Side-chain swaps in an antibody Fv against a TIL domain-containing protein

The target was a TIL domain-containing protein from Ecdysozoa: MISTLVSSASHNLCGKNTIASGCGSPCQPTCSSPPGACIAVCVSTCNCKPGYVRHDVTNECILKSQCPK

The starting Fv, numbered sequentially along each chain, was: VH: EVQLVESGGALVQPGRSLRLSCAASGFTVSSSDMHWVRQAPGKGLEWVSGIDPDGSIKGYADSVKGRFTISRDNAKNSLYLQVNSLRAEDTALYYCVKQDYEYLDDGDDVEWKFYWGQGTLVTVSS VL: DIVMTQFPLSLPVTPGEPASISCRSSQSLYYYDGYYLLDWYLQKPGQSPQLLIYLASNRASGVPDRFSGSGSGTDFTLKISRVEAEDVGVYYCMQRLIPPTFGQGTRLEIK

Predicted structure:
Amino acid sequence: MISTLVSSASHNLCGKNTIASGCGSPCQPTCSSPPGACIAVCVSTCNCKPGYVRHDVTNECILKSQCPK
Amino acid sequence: EVQLVESGGALVQPGRSLRLSCAASGFTVSSSDMHWVRQAPGKGLEWVSGIDPDGSIKGYADSVKGRFTISRDNAKNSLYLQVNSLRAEDTALYYCVKQDYEYLDDGDDVEWKFYWGQGTLVTVSS
Amino acid sequence: DIVMTQFPLSLPVTPGEPASISCRSSQSLYYYDGYYLLDWYLQKPGQSPQLLIYLASNRASGVPDRFSGSGSGTDFTLKISRVEAEDVGVYYCMQRLIPPTFGQGTRLEIK
């Protein structure tokens, strides 16, 4: 199955702790943003999986508990 | 005193177009998500469209995609909805909505606020 | 789209008695860290809607403490501990996870 295993990137274009979404917000929660701050409009995008937020500097999806204080 | 005032609603025939406007006074809209929400006579609320502060992110309900265009002019403190190819089912009172939050004194909690205008009536009738 | 279903659609109440309105979503409204993107509105007769509850359980500024919201996942409830005449109107739940959708409304009336 060469086409399905060419690289892990072909199955997970969104990266660590993310979910590809056909209807997700292009604005994502961050460590510093309050809950619900992103406008709820629908685009095809990569979102952090439930329970994760974007780090303000690295843009990695991390648990909210791992955010800098 | 914070106010949102919608205008541009009219009685029109199907297939016609209107431009709805929302003027803000007593505050600026430039930092806020803005929305249009409509309510058909005797019916419930329906979200129509939303736009982020700089206008780069826009969204539409499926029922209006391709016919309606949301825009904003932050220099004029105003929100717009171009409504094209109007249908009988577009008959409604159209509300302008400003979505805000404010940090509370403890600095970690926020209070969400939504400001609504009185609406502008669009009637589509042959 | 996420479908929001309210129960009941009509709610006659005697003043001083409690009221309860249910809202069910077709999918989870979970965001992160225990937050659910579910708000409640009241539209009094002849008025624009006004926010009562945000993020499932938080009272908006100026809302009396007889109003409370609860729930998680797909099931949410608005409670009024003692209904007053000024509480008459139509109550809507709304999700703003993506894209925003409202319940059909619950008309609260004094009987």

All structures and binding outcomes described here were computed, not measured experimentally.

The first trial combined light-chain Y35F, L37M and P99S, and the modelled interaction became much stronger. Where proline had only grazed the target, S99 hydrogen-bonded to the backbone of target A40 and C42. Serine offers the backbone NH that proline lacks, a plausible source of the gain, although no swap was isolated. Light-chain F35 still lay against target P35, while M37 loosened the contact with target G36. This design became the incumbent.

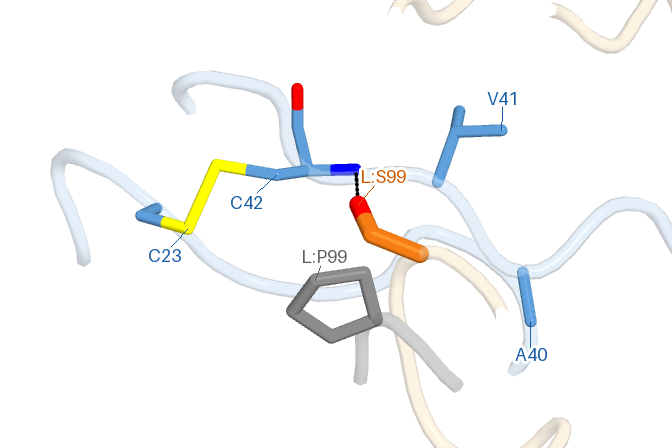
Light-chain P99S beside target C23 and A40–C42, with the old side chain gray, the new one orange and target residues blue. Here and below, any dashes link polar atoms that lie close in one sampled model; only those that persist from model to model count as bonds in the text.

Light-chain Y31L, Y32K and S99A were expected to reduce affinity sharply. The tyrosines had together covered target Q28, P29, P35, V53 and K64, and the variant could not be placed reliably. Lost aromatic surface and a positive charge near target K64 may both have contributed.

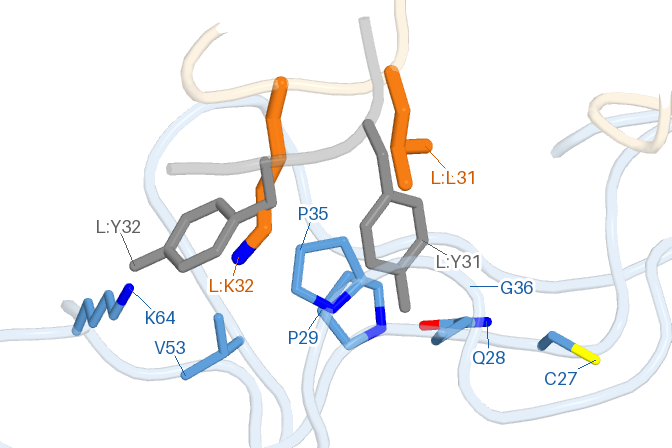
Light-chain Y31L and Y32K near target Q28, P29, P35, V53 and K64.

With light-chain Y31N, D33Y and R96K, the modelled interaction got far weaker. No dependable pose emerged. The swaps removed both the ring against target P29 and P35 and the acid that had formed a salt bridge with target K64, so either loss could have mattered.

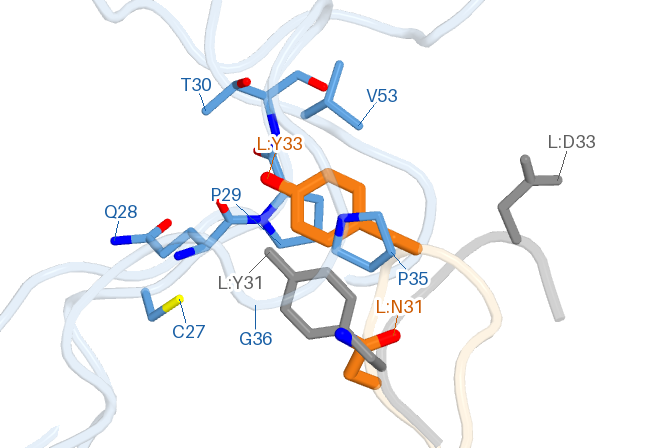
Light-chain D33Y and Y31N, laid onto the incumbent's pose, near target Q28, P29, P35 and V53.

Heavy-chain Y101I and Y103E with light-chain I98D greatly reduced predicted affinity. Both tyrosines had contacted target P34, and the isoleucine had nestled against target C23–S25, V41 and C42. The new arrangement was uncertain, but acids probably suited these uncharged surfaces poorly.

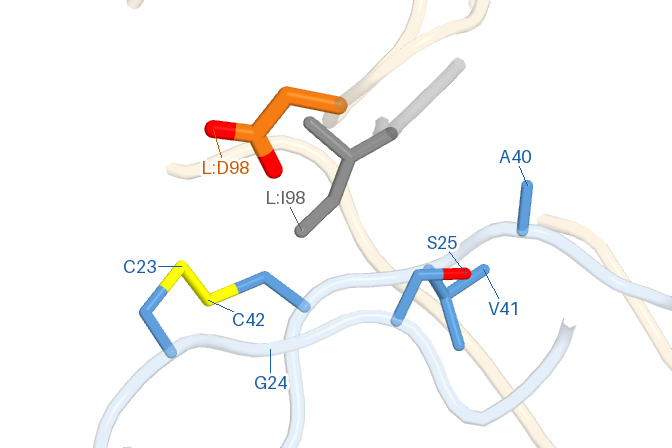
Light-chain I98D, laid onto the incumbent's pose, beside target C23–S25 and A40–C42.

Light-chain D33E, S99M and P100T weakened the modelled interaction. E33 preserved the salt bridge to target K64. M99 kept the backbone bond with target A40 and leaned on V41 and C42, but lost the hydrogen bond to C42, while light-chain T100 gave up a marginal contact with target A40. The added packing apparently did not compensate.

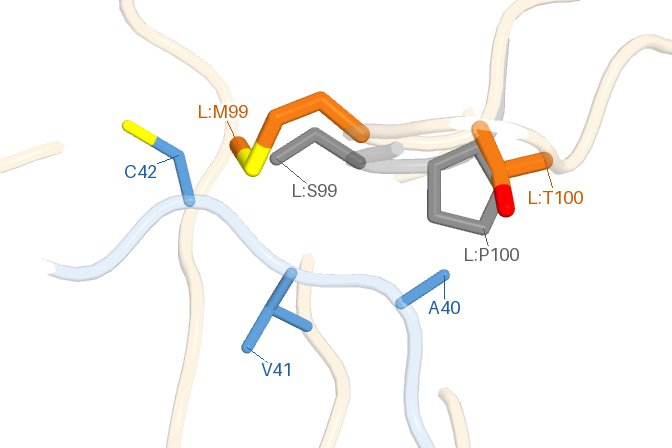
Light-chain S99M and P100T beside target A40, V41 and C42.

For heavy-chain D33Y and K58R with light-chain Y32F, the expected loss of affinity was large. Heavy-chain D33 had fitted against target C38 and I39, hydrogen-bonding to the I39 backbone. Tyrosine may have been too bulky there, though without a trustworthy pose or single swaps the cause stayed open.

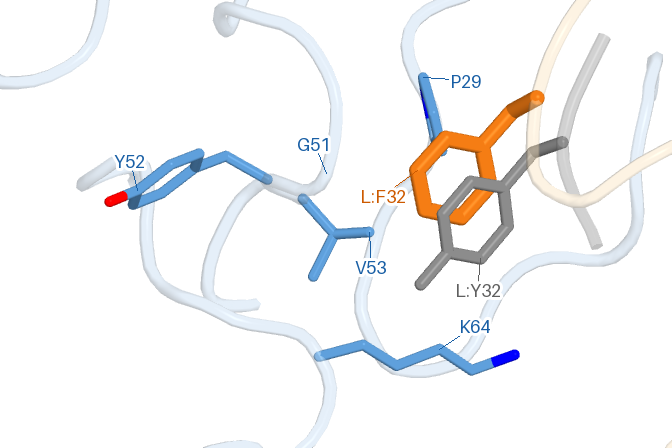
Light-chain Y32F among target P29, G51–V53 and K64.

Heavy-chain Y101E alone made the modelled interaction much weaker. The ring had rested on target P34 and A37, and the variant had no well-defined placement. This small nonpolar patch seemed to prefer an aromatic face to a carboxylate, which is costly to remove from water.

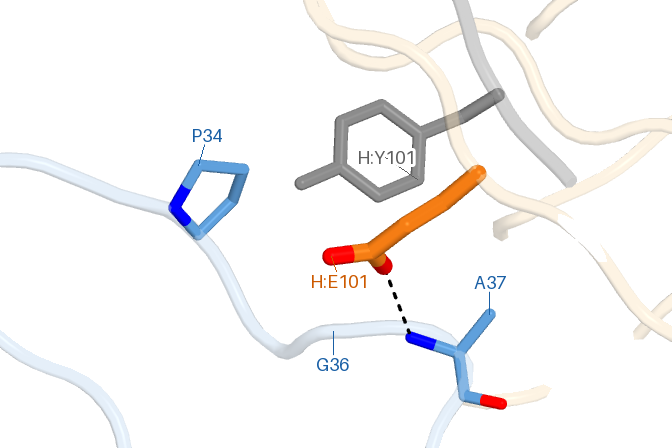
Heavy-chain Y101E beside target P34, G36 and A37.

Heavy-chain D33V with light-chain F35S and L97A was expected to reduce affinity. Valine still touched target C38 and I39 but lost the hydrogen bond, serine no longer reached target P35, and alanine remained peripheral. Other contacts shifted too, so these losses offered only a possible explanation.

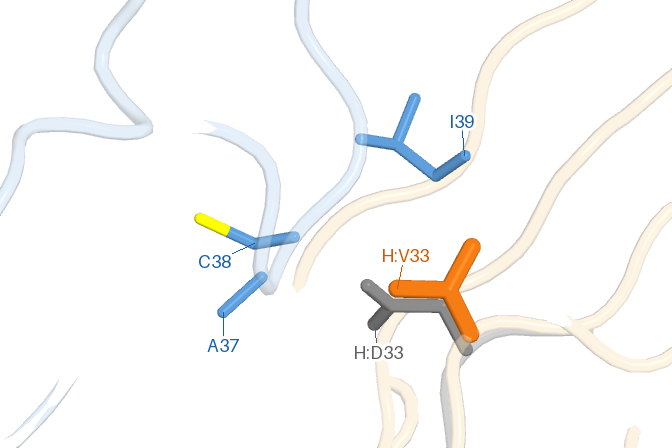
Heavy-chain D33V beside target A37–I39, with the incumbent laid onto the variant's pose.

After the single swap light-chain R96Y, predicted affinity fell steeply. Arginine had only brushed target P35, G36 and A40 in the incumbent, so its contacts did not explain a loss this large. The variant's pose was unresolved; perhaps a rigid ring could not fit where a flexible chain had.

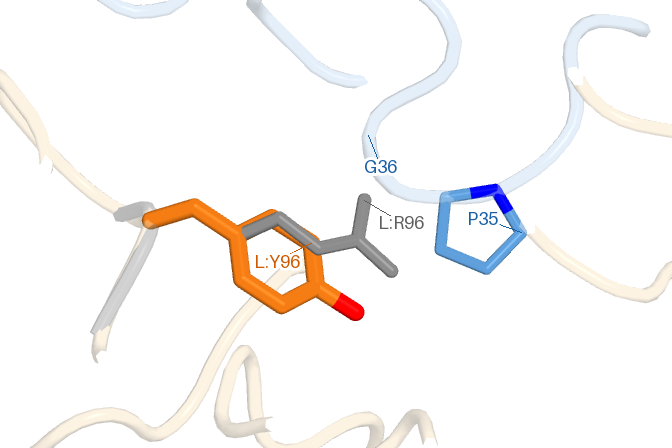
Light-chain R96Y, laid onto the incumbent's pose, near target P35 and G36.

Light-chain L97N gave a weaker modelled interaction. Both residues merely skimmed target S25 and A40, but light-chain Y31 lost its packing against target Q28. Leucine may therefore have acted indirectly, by supporting the neighboring light-chain loop.

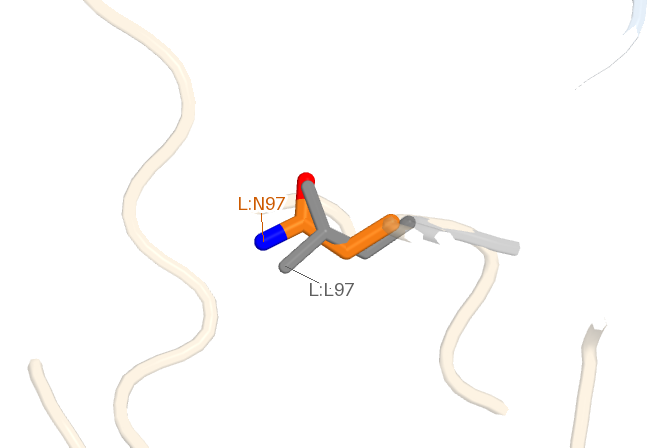
Light-chain L97N, with no target residue close enough to be drawn.

A trial of heavy-chain I51M with light-chain Y32R and I98L was expected to reduce affinity greatly. The complex could not be modelled with confidence. Arginine may have been repelled by target K64, and leucine's different branching may have fitted less well against target C23–S25 and C42. Heavy-chain I51 had made only faint contact with target I39.

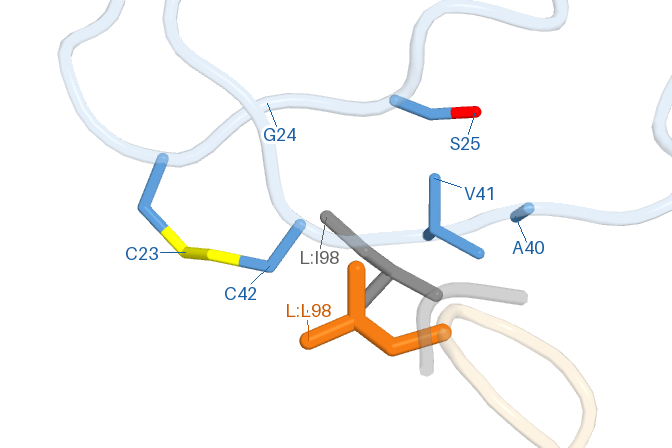
Light-chain I98L beside target C23–S25 and A40–C42.

Heavy-chain W112F with light-chain D33M and F35W left the modelled interaction far weaker. The swaps shrank the ring over target P35–A37, removed the charge paired with target K64 and enlarged the other ring at target P35. No reliable structure was available to separate these effects.

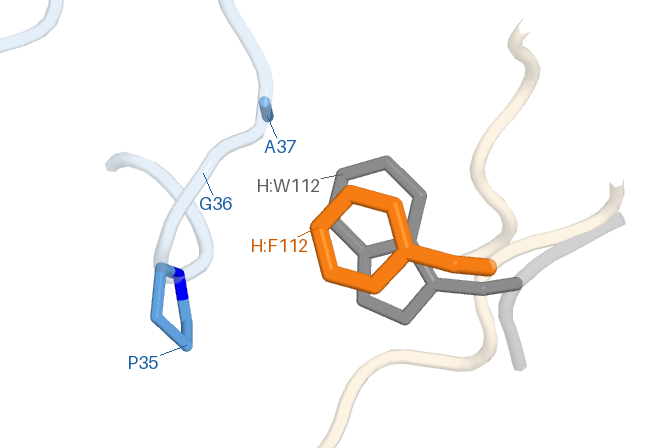
Heavy-chain W112F, laid onto the incumbent's pose, beside target P35–A37.

Heavy-chain D33W and W112S with light-chain F35M brought a large drop in expected affinity. A bulky ring replaced the small hydrogen-bonding residue at target I39, while two aromatic contacts with target P35 were removed. The pose was uncertain, leaving both crowding and lost packing as possible causes.

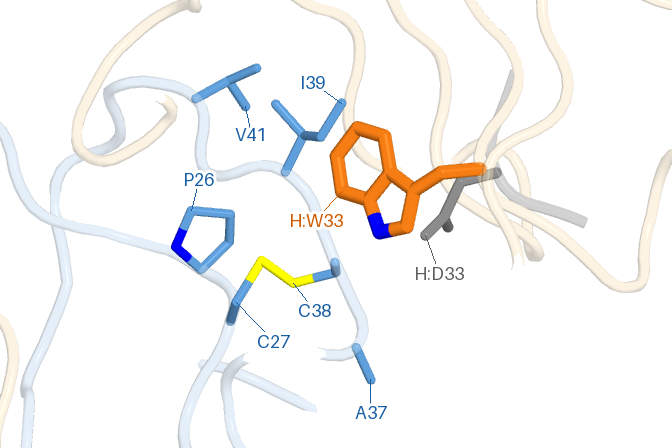
Heavy-chain D33W near target P26, C27, A37–I39 and V41.

When heavy-chain D52N and K58I accompanied light-chain Y31D, the modelled interaction weakened severely. Heavy-chain D52 had touched target I39, whereas K58 was peripheral. No convincing pose was found. As with leucine and asparagine at light-chain 31, losing the ring against target Q28, P29 and P35 was a plausible cause, but was never tested alone.

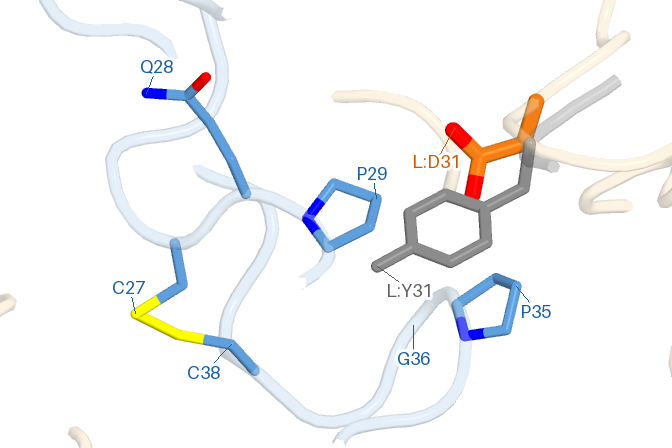
Light-chain Y31D near target C27–P29, P35, G36 and C38.

On its own, heavy-chain W112F was expected to enhance affinity, and it joined the incumbent. Phenylalanine kept contact with target G36 and A37 while releasing P35. Light-chain M37 now pressed against target G36, and light-chain R96 hydrogen-bonded to that glycine's backbone, suggesting that the smaller ring let its neighbors settle closer. The earlier loss with W112F thus probably came from the accompanying light-chain D33M and F35W, or from the combination.

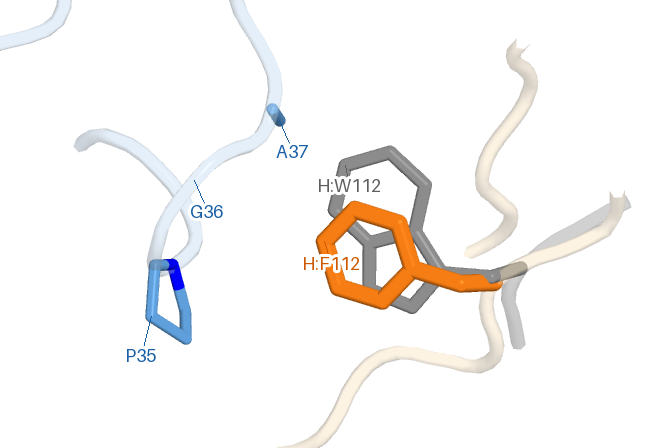
Heavy-chain W112F beside target P35, G36 and A37.

Heavy-chain G50A and F114Y with light-chain A60T strengthened the modelled interaction and were all retained. Heavy-chain A50 lay against target I39, which glycine had scarcely reached, while the other two positions made no stable target contact. The added methyl may have filled a gap, but it was not tested separately. Meanwhile, heavy-chain D33 lost its contact with target C38 and its hydrogen bond to I39, and light-chain I98 lost target V41.

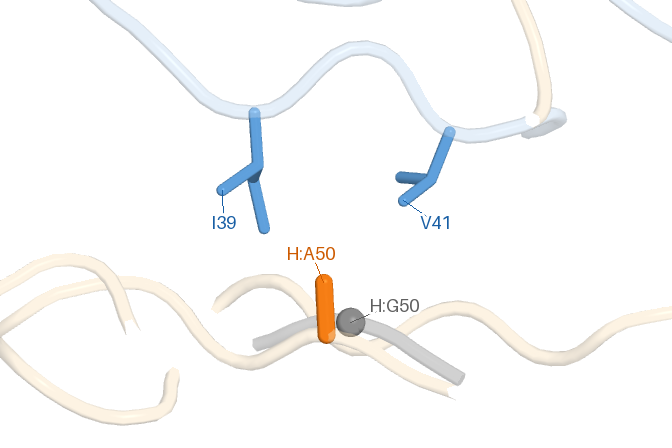
Heavy-chain G50A beside target I39 and V41.

The best design carried heavy-chain G50A, W112F and F114Y and light-chain Y35F, L37M, A60T and P99S. Its predicted affinity was far above that of the starting Fv, with moderate confidence in the interface. Its sequence was: VH: EVQLVESGGALVQPGRSLRLSCAASGFTVSSSDMHWVRQAPGKGLEWVSAIDPDGSIKGYADSVKGRFTISRDNAKNSLYLQVNSLRAEDTALYYCVKQDYEYLDDGDDVEFKYYWGQGTLVTVSS VL: DIVMTQFPLSLPVTPGEPASISCRSSQSLYYYDGFYMLDWYLQKPGQSPQLLIYLASNRTSGVPDRFSGSGSGTDFTLKISRVEAEDVGVYYCMQRLISPTFGQGTRLEIK

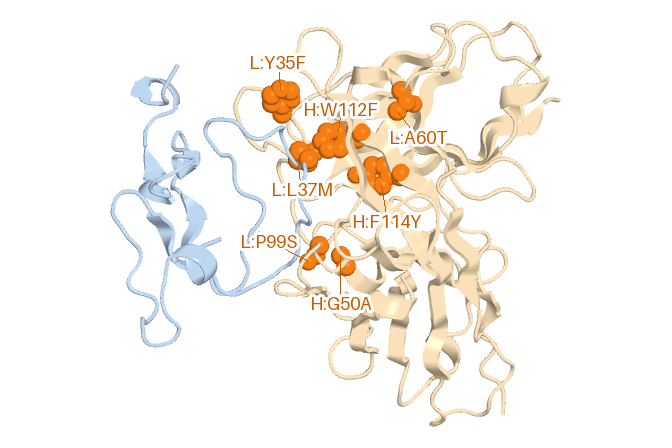
The final complex, with the target pale blue, the binder pale orange and side chains differing from the start as orange spheres.

Overall, the predictions favored aromatic cover for the target's proline-rich loop: light-chain Y31, Y32 and F35 around target P29 and P35, heavy-chain Y101 at target P34, and phenylalanine over tryptophan at heavy-chain 112, beside target G36 and A37. They also favored partners for the exposed target backbone, notably light-chain S99 at target A40 and light-chain R96 at target G36. The preferred design placed compact heavy-chain residues (D33, A50, D52) around target I39, light-chain I98 against target C23–S25 and C42, and an acid at light-chain 33 opposite target K64.

Single swaps argued against glutamate at heavy-chain 101, tyrosine at light-chain 96 and asparagine at light-chain 97. Combined swaps argued, less directly, against large rings at heavy-chain 33, charges at light-chain 31, 32 or 98, and removal of the acid facing target K64.